Student: The target is nucleoside 2-deoxyribosyltransferase from Actinomycetota: MAGERCVYIASPLRFADSSREYLGTVMAALRGHGFDCLDPWDDADGSIEAGLAQAEAIVDRAARVAALAAADEAIGRRNAAMIERARGVFAVLDGVDVDSGTASEIGFAAACGLPIVGLRTDWRRTGDNEGCVVNLQVEYFIRSTGGAVFRQLDAAAARLAVLVAS

The starting minibinder is: MTRRRLPESDYDALEEEYLEAMERGEPELAAALSRLMAEFIKAMFGPEEVAEIQRRNRERRERYRRRYR

Predicted complex (target, then binder):
């Protein structure tokens, strides 16, 4: 069945160069565990980039702002739809704090009843207290789905493989 | 053939070994430790525990769909 092993990649990819290689490593590991990956940053037909470029080219500032907001909304709708059709979520939690977009996607996915795992390779604990590695609410949503925050990629992928129904 | 046990059957010890191998630049050891960590995780939950977690997730999904669809 199509999409039966599709997992959404929740990752804070702001600039593509160095993060693309890391994300490629993540997706290769997930594929090795039997997953197809839904990457929100994948713009294969270029439509997201084109839409943003068209909005940026508008001369009138008020019109440009409105057009950018509409393009942003379309991206948000697209990402939410990807999560809703996924069978699980793999969240990259690296950074000083968990990225706000990633955290939002985790909360949404938990409410949708998707199993979630987190990967944090940075040893710095940035959680609210000694009981958590990252923000306590992010950890709760992840753990509430049977997931956990892992420090190692293959362990995280293995947990998700256990939780995603065959 | 006798299966060799890890010095410690604790996942945390295995993870620490992996991180040390990465820090020392020992990619073959790190890859082997990665496979062991994945196998440990696969064996951690029994089938009844997995089924219960999956059931709870399905119930949450059904509540979401009823509320917002």
């Amino acid at each position: 069945m199509a999409g039966e092993r599709c997992v959404y990649i929740a990752s804070p990819l702001r600039f593509a160069d160095s993060s693309r290689e890391y994300l490629g490593t993540v997706m290769a590991a997930l594929r090795g565990h039997g997953f197809d990956c839904l990457d929100p940053w994948d713009d294969a037909d270029g439509s997201i980039e084109a839409g943003l470029a068209q909005a940026e080219a508008i001369v009138d500032r008020a019109a440009r702002v409105a057009a950018l907001a509409a393009a942003d909304e379309a991206i948000g709708r697209r990402n939410a739809a990807m999560i809703e059709r996924a069978r699980g979520v793999f969240a990259v939690l690296d950074g000083v704090d968990v990225d706000s977009g990633t955290a939002s996607e985790i909360g949404f996915a938990a409410a949708c009843g998707l199993p979630i795992v987190g990967l944090r390779t940075d040893w710095r604990r940035t959680g609210d207290n000694e009981g958590c590695v990252v923000n306590l609410q992010v950890e709760y949503f992840i753990r509430s789905t049977g997931g956990a925050v892992f420090r190692q990629l293959d362990a995280a992928a293995a947990r998700l493989a256990v939780l995603v129904a065959s | 053939m006798t299966r060799r046990r890890l010095p410690e059957s604790d996942y945390d010890a295995l993870e620490e070994e992996y991180l040390e191998a990465m820090e020392r630049g020992e990619p073959e050891l790190a890859a082997a430790l990665s496979r062991l960590m994945a196998e440990f995780i696969k064996a951690m939950f029994g089938p009844e525990e997995v089924a219960e977690i999956q059931r709870r997730n399905r119930e949450r999904r059904e509540r979401y769909r009823r509320r917002y669809r």

All structures and binding outcomes here come from computation, not measurement.

What does V50A+R60Y+Y64D do?

Tutor: It gives a large predicted loss, with no reliable placement of the binder. In the starting design, all three sit in helix 3. Val50 touches the target's Val162, Arg60 its Ala111 and Gly113, and Tyr64 its Phe108 and Cys112, while hydrogen-bonding to its Glu84. Aspartate could repel that glutamate, though no substitution is isolated.

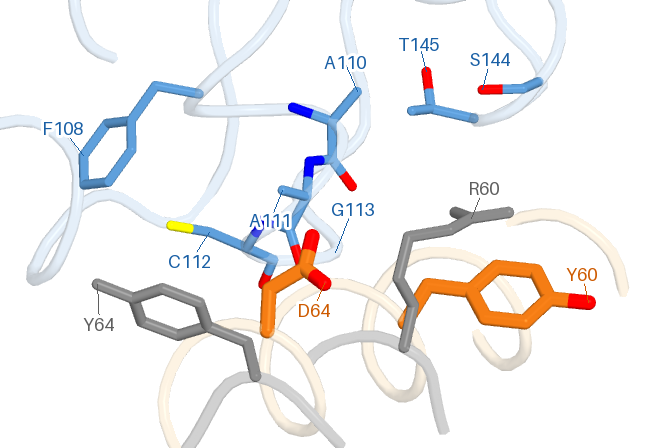
R60Y+Y64D overlaid on the earlier pose near target Phe108, Ala111 and Gly113, with old side chains gray, new ones orange and target residues blue. Dashes in these pictures mark polar contacts in a single prediction; the description keeps to bonds found in a majority of the models.

Student: And F45M+Q54E?

Tutor: That is a predicted loss. In the binder's loop, Met45 keeps phenylalanine's contact with target Arg159 and adds Val162. In helix 3, however, Glu54 gives up glutamine's contact with target Ala165 and its hydrogen bond to the Leu163 backbone. Glutamate cannot donate that bond, which may explain the result.

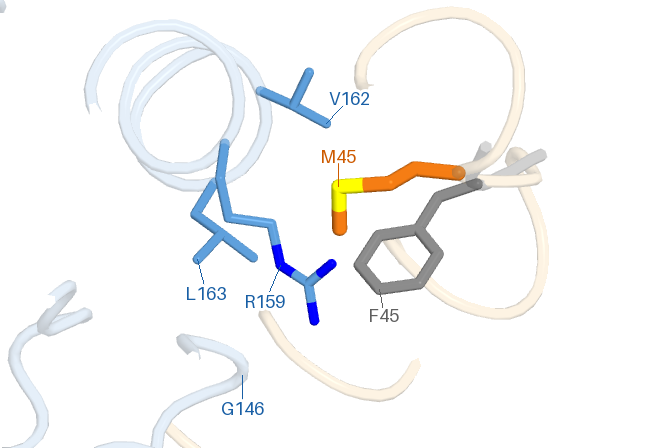
F45M beside target Arg159, Val162 and Leu163.

Student: How does I41L+Y64H fare?

Tutor: The predicted loss is large, and the pose is uncertain. Binder Ile41, in helix 2, nestles among the target's Phe150, Ala155, Ala158 and Arg159. Leucine branches differently and may fit poorly, but the smaller ring at 64 could also be responsible.

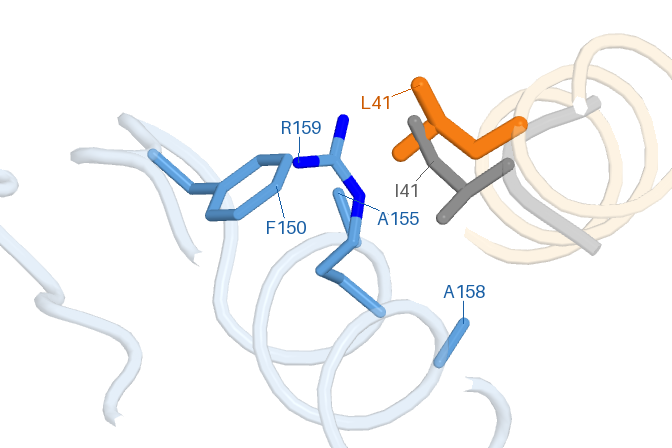
I41L among target Phe150, Ala155, Ala158 and Arg159.

Student: What about L19I+R60N?

Tutor: A predicted loss. Ile19, in the binder's helix 1, meets target Arg151 more fully than leucine does, but Asn60 only grazes the Ala111 to Gly113 stretch that arginine rests against. Asparagine may be too short.

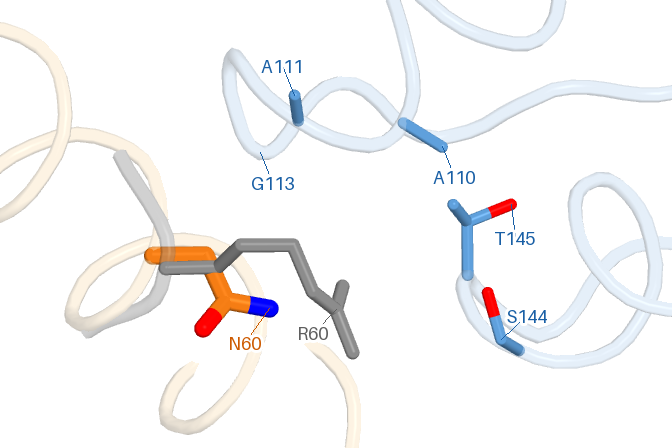
R60N near target Ala111 and Gly113.

Student: What happens with Y18L+R61W?

Tutor: This mutant shows a large predicted loss. Binder Leu18, in helix 1, still touches target Gln152, and Trp61, in helix 3, keeps target Cys112 and adds Glu84. Binder Ser34 switches its hydrogen bond from target Gln152 to Asp154. These contacts do not explain so big a drop.

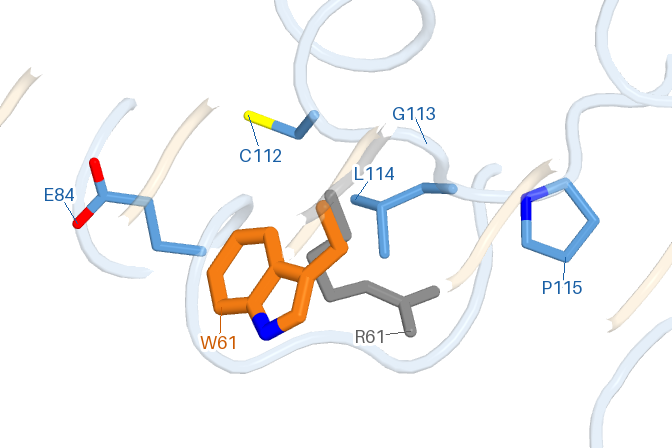
R61W beside target Glu84 and Cys112.

Student: And M37T+I41W+Q54W?

Tutor: Another large predicted loss, without a dependable pose. Threonine shortens the helix 2 side chain that touches target Gln152, while tryptophans may crowd position 41 and disrupt the backbone bond from 54. Their effects cannot be separated.

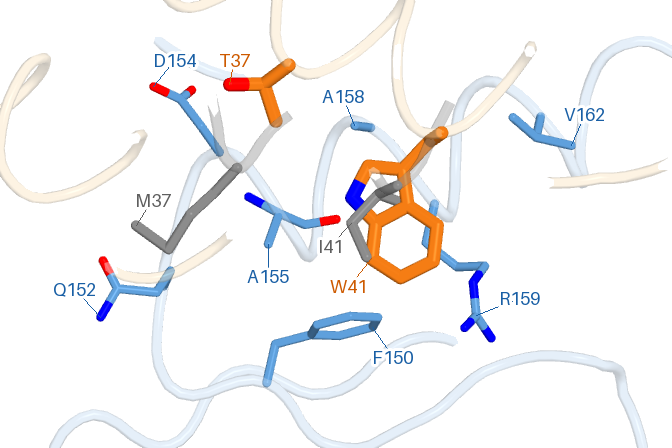
M37T and I41W near target Phe150, Gln152 and Ala158.

Student: What comes of Y18F+Y64W?

Tutor: A predicted loss. Binder Phe18 still meets target Gln152. Trp64 keeps target Phe108 and Cys112 and adds Ala111, but loses Glu84, suggesting that tyrosine's hydroxyl matters there.

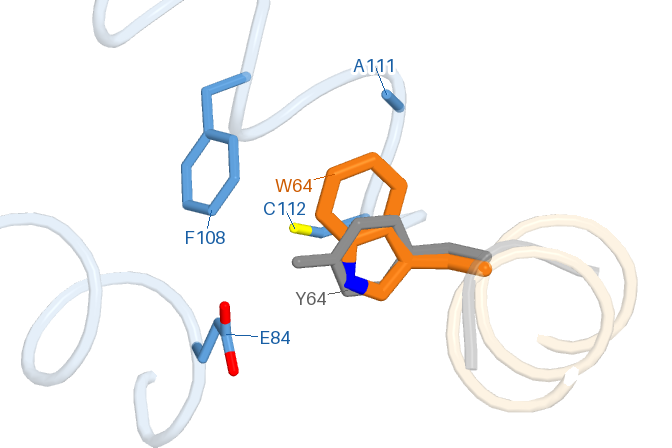
Y64W near target Glu84, Phe108 and Cys112.

Student: How about Y18F+S34Y+Q54M?

Tutor: The result is a large predicted loss, with no trustworthy pose. The substitutions replace two of the binder's hydrogen-bonding groups: Ser34 in helix 2, bonded to target Gln152, and Gln54, bonded to the target backbone. Methionine cannot restore the latter, but I cannot single it out.

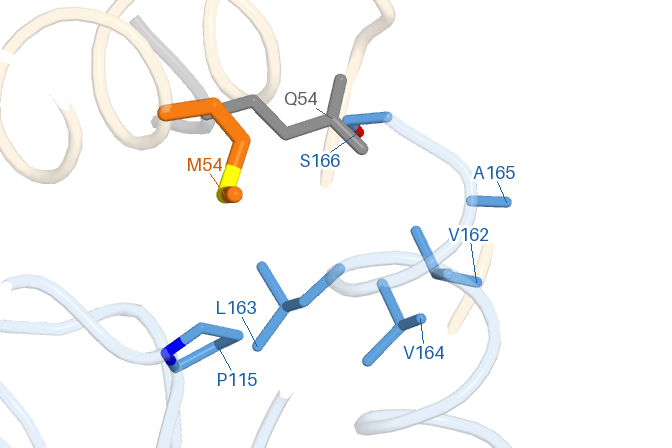
Q54M near target Val162, Leu163 and Ala165.

Student: And L19V+I41M?

Tutor: Here the predicted loss is large. Binder Val19 touches target Arg151, and Met41 retains all of isoleucine's partners. Elsewhere, binder Ser34 loses contact with target Asp154, and Arg60 with Ala111, while helix 1 gains contacts. The cause is unclear, although flexible methionine may fill its site less snugly.

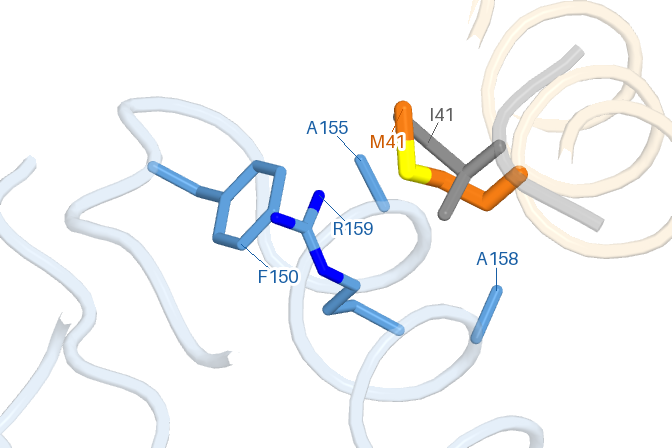
I41M among target Phe150, Ala155, Ala158 and Arg159.

Student: What does Y11N+E15D do?

Tutor: It brings a large predicted loss. In the binder's helix 1, Tyr11 reaches target Ala155 and Glu15 reaches Arg151. Neither shorter replacement holds a lasting contact, so length seems important even when charge is preserved.

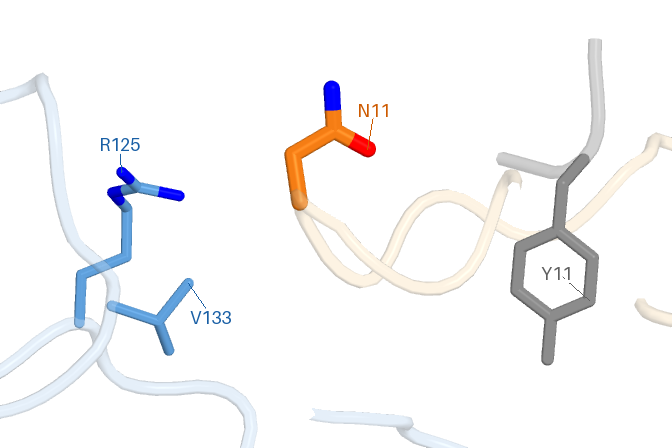
Y11N, with the old binder overlaid on the new pose, and target Arg125 and Val133.

Student: And E15R+I41A?

Tutor: Again a large predicted loss, leaving the placement unresolved. Binder Arg15 would put positive charge near target Arg151, and Ala41 would probably leave a gap beside target Phe150. Either could hurt.

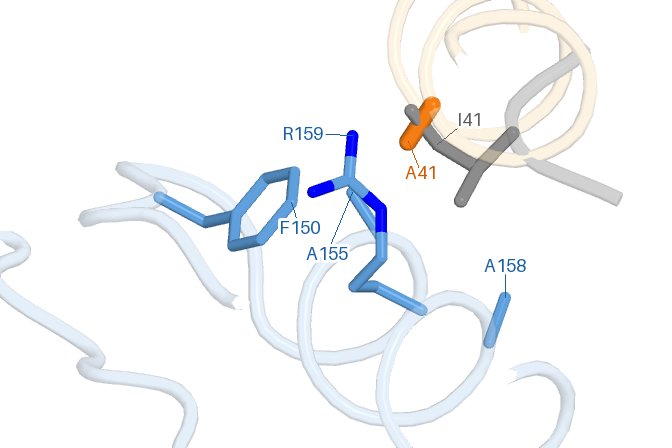
I41A near target Phe150, Ala155, Ala158 and Arg159.

Student: What about S34Q+A38V?

Tutor: That is a predicted gain, and the mutant replaces the start as the best design so far. In helix 2, Gln34 hydrogen-bonds to both Gln152 and Asp154 of the target, where serine bonds only to Gln152. Val38 offers Asp154 a larger surface than alanine. Binder Glu8 also gains a salt bridge to target Arg143. Better reach and fit plausibly help, but neither substitution is tested alone.

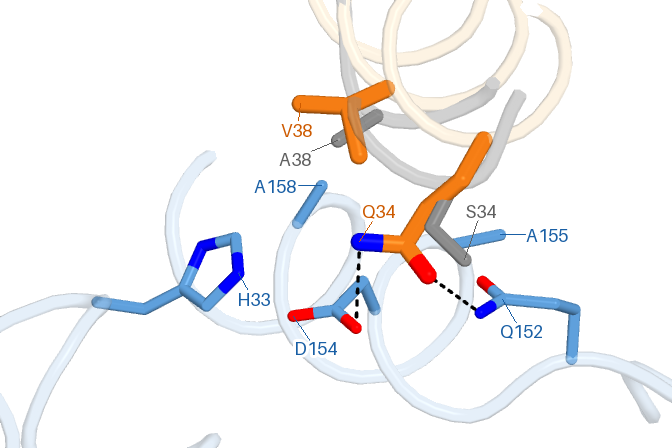
S34Q+A38V beside target Gln152 and Asp154.

Student: Building on that, what does Q34Y+I41V+R60Q do?

Tutor: It yields a further predicted gain and becomes the best design so far. Binder Tyr34 lies against target Gln152 and Asp154, bonding to the latter's backbone and side chain. Val41 keeps isoleucine's branching close to the backbone and regains target Ala155, absent from the preceding design's contacts at 41. Gln60 donates a hydrogen bond to the target's Ala111 backbone. Together they apparently outweigh a lost salt bridge between binder Glu16 and target Arg151. Tyr34 also appears in Y18F+S34Y+Q54M, so its companions evidently matter.

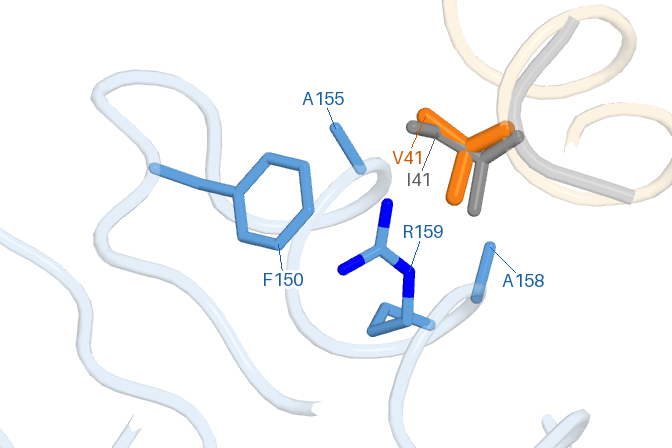
I41V among target Phe150, Ala155, Ala158 and Arg159.

Student: From there, how does V41E+M44I+F45L fare?

Tutor: It suffers a large predicted loss, and no pose is convincing. Glu41 would bring charge into a largely nonpolar site, which is costly to strip of water. Leu45 removes the ring touching target Arg159 and Leu163. Binder Met44, in helix 2, only brushes Arg159, making it a less obvious suspect.

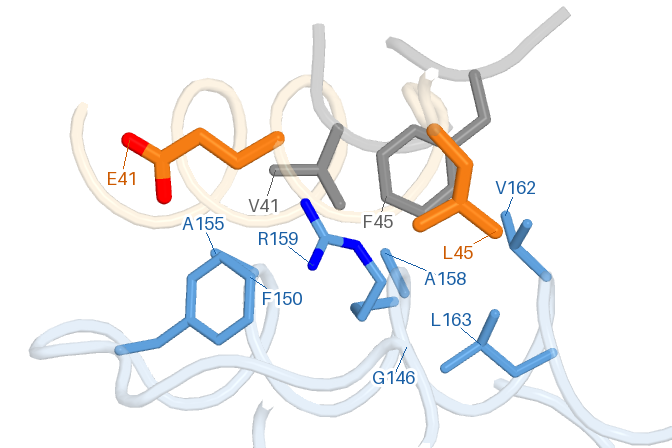
V41E+F45L overlaid on the earlier pose near target Phe150, Arg159 and Leu163.

Student: And Y34F+M44F?

Tutor: A large predicted loss follows. The binder shifts, and Phe34 meets target His33, Ala157 and Ala158 instead of Gln152 and Asp154. Binder Phe44 finds no stable partner, and Glu15 lands near the like-charged target Asp154. Tyrosine's hydroxyl may help hold the pose, though position 44 changes too.

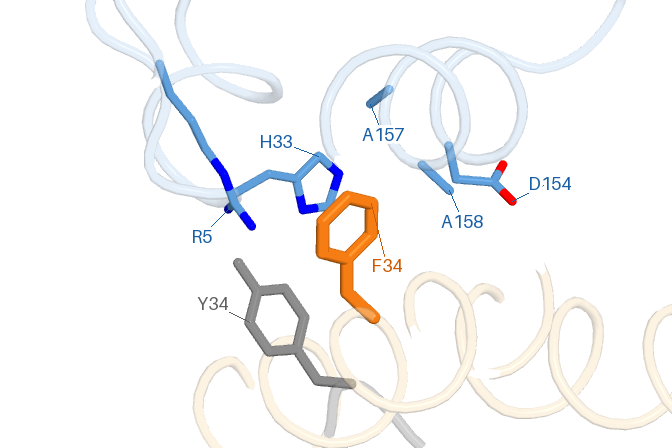
Y34F near target His33, Ala157 and Ala158, with the old binder overlaid on the new pose.

Student: What about Y11E+Y34D+V38Y?

Tutor: The predicted loss is large, with the docking left in doubt. Two contacting binder rings become acids, and Asp34 could repel target Asp154. Tyr38 may also be too bulky beside it.

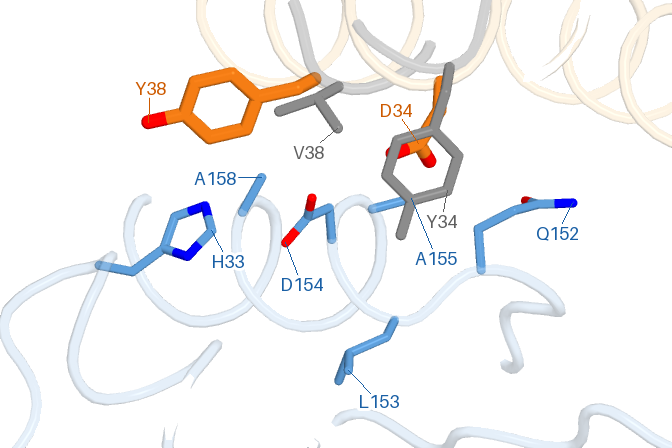
Y34D+V38Y near target Gln152 and Asp154.

Student: And E15N+V41T?

Tutor: This gives a large predicted loss and no credible pose. Binder Asn15 is shorter than the glutamate that touches target Arg151 and bonds to Gln152, and it is uncharged. Thr41 resembles valine in shape but puts a hydroxyl among nonpolar surfaces. Both could contribute.

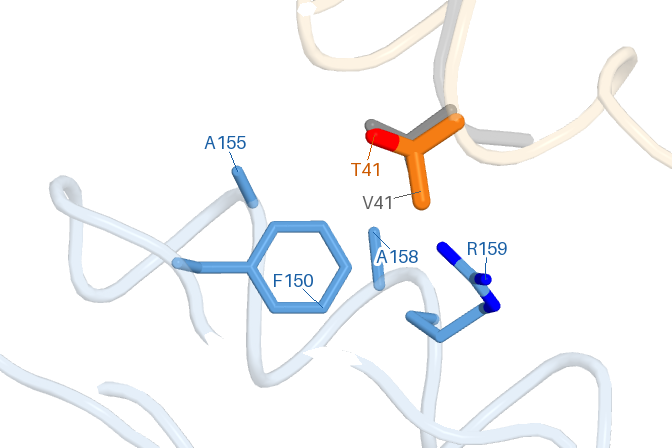
V41T among target Phe150, Ala155, Ala158 and Arg159.

Student: Which design is best overall?

Tutor: The one carrying S34Y+A38V+I41V+R60Q, with a large predicted gain over the start and a confidently modelled interface: MTRRRLPESDYDALEEEYLEAMERGEPELAAALYRLMVEFVKAMFGPEEVAEIQRRNREQRERYRRRYR

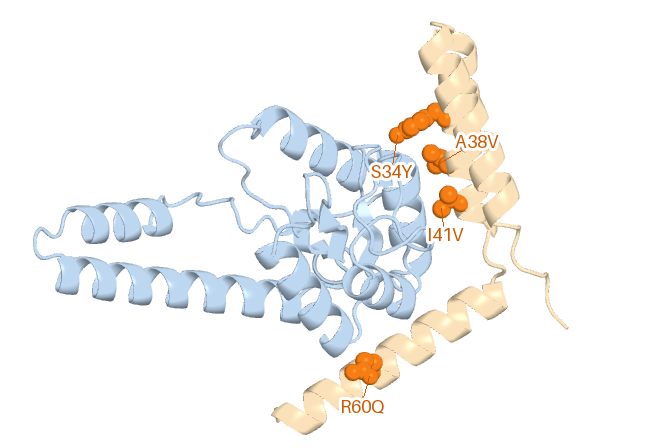
The final complex, with the target pale blue, the binder pale orange and side chains that differ from the start as orange spheres.

Student: So what does this target want from a binder?

Tutor: In helix 2, the predictions favor a compact, branched, nonpolar residue at 41, valine or isoleucine, against target Phe150, Ala155, Ala158 and Arg159. They favor tyrosine or glutamine at 34 to hydrogen-bond around target Asp154, with valine at 38 alongside.

In helix 3, they favor hydrogen-bond donors facing the target's backbone: Gln54 to Val162 and Leu163, Asn57 to Thr145, and Gln60 to Ala111. Binder Tyr64 supplies a ring for target Phe108 and Cys112 and a hydroxyl for Glu84. Tyr11 and Glu15 give helix 1 its reach, and Phe45 in the loop covers target Arg159 and Leu163.

The predictions disfavor bulky, tiny or polar residues at 41, shorter ones at 11 and 15, removing the donors at 34 and 54, and placing acids beside target Glu84 or Asp154. Every mutant combines substitutions, so these preferences remain inferences.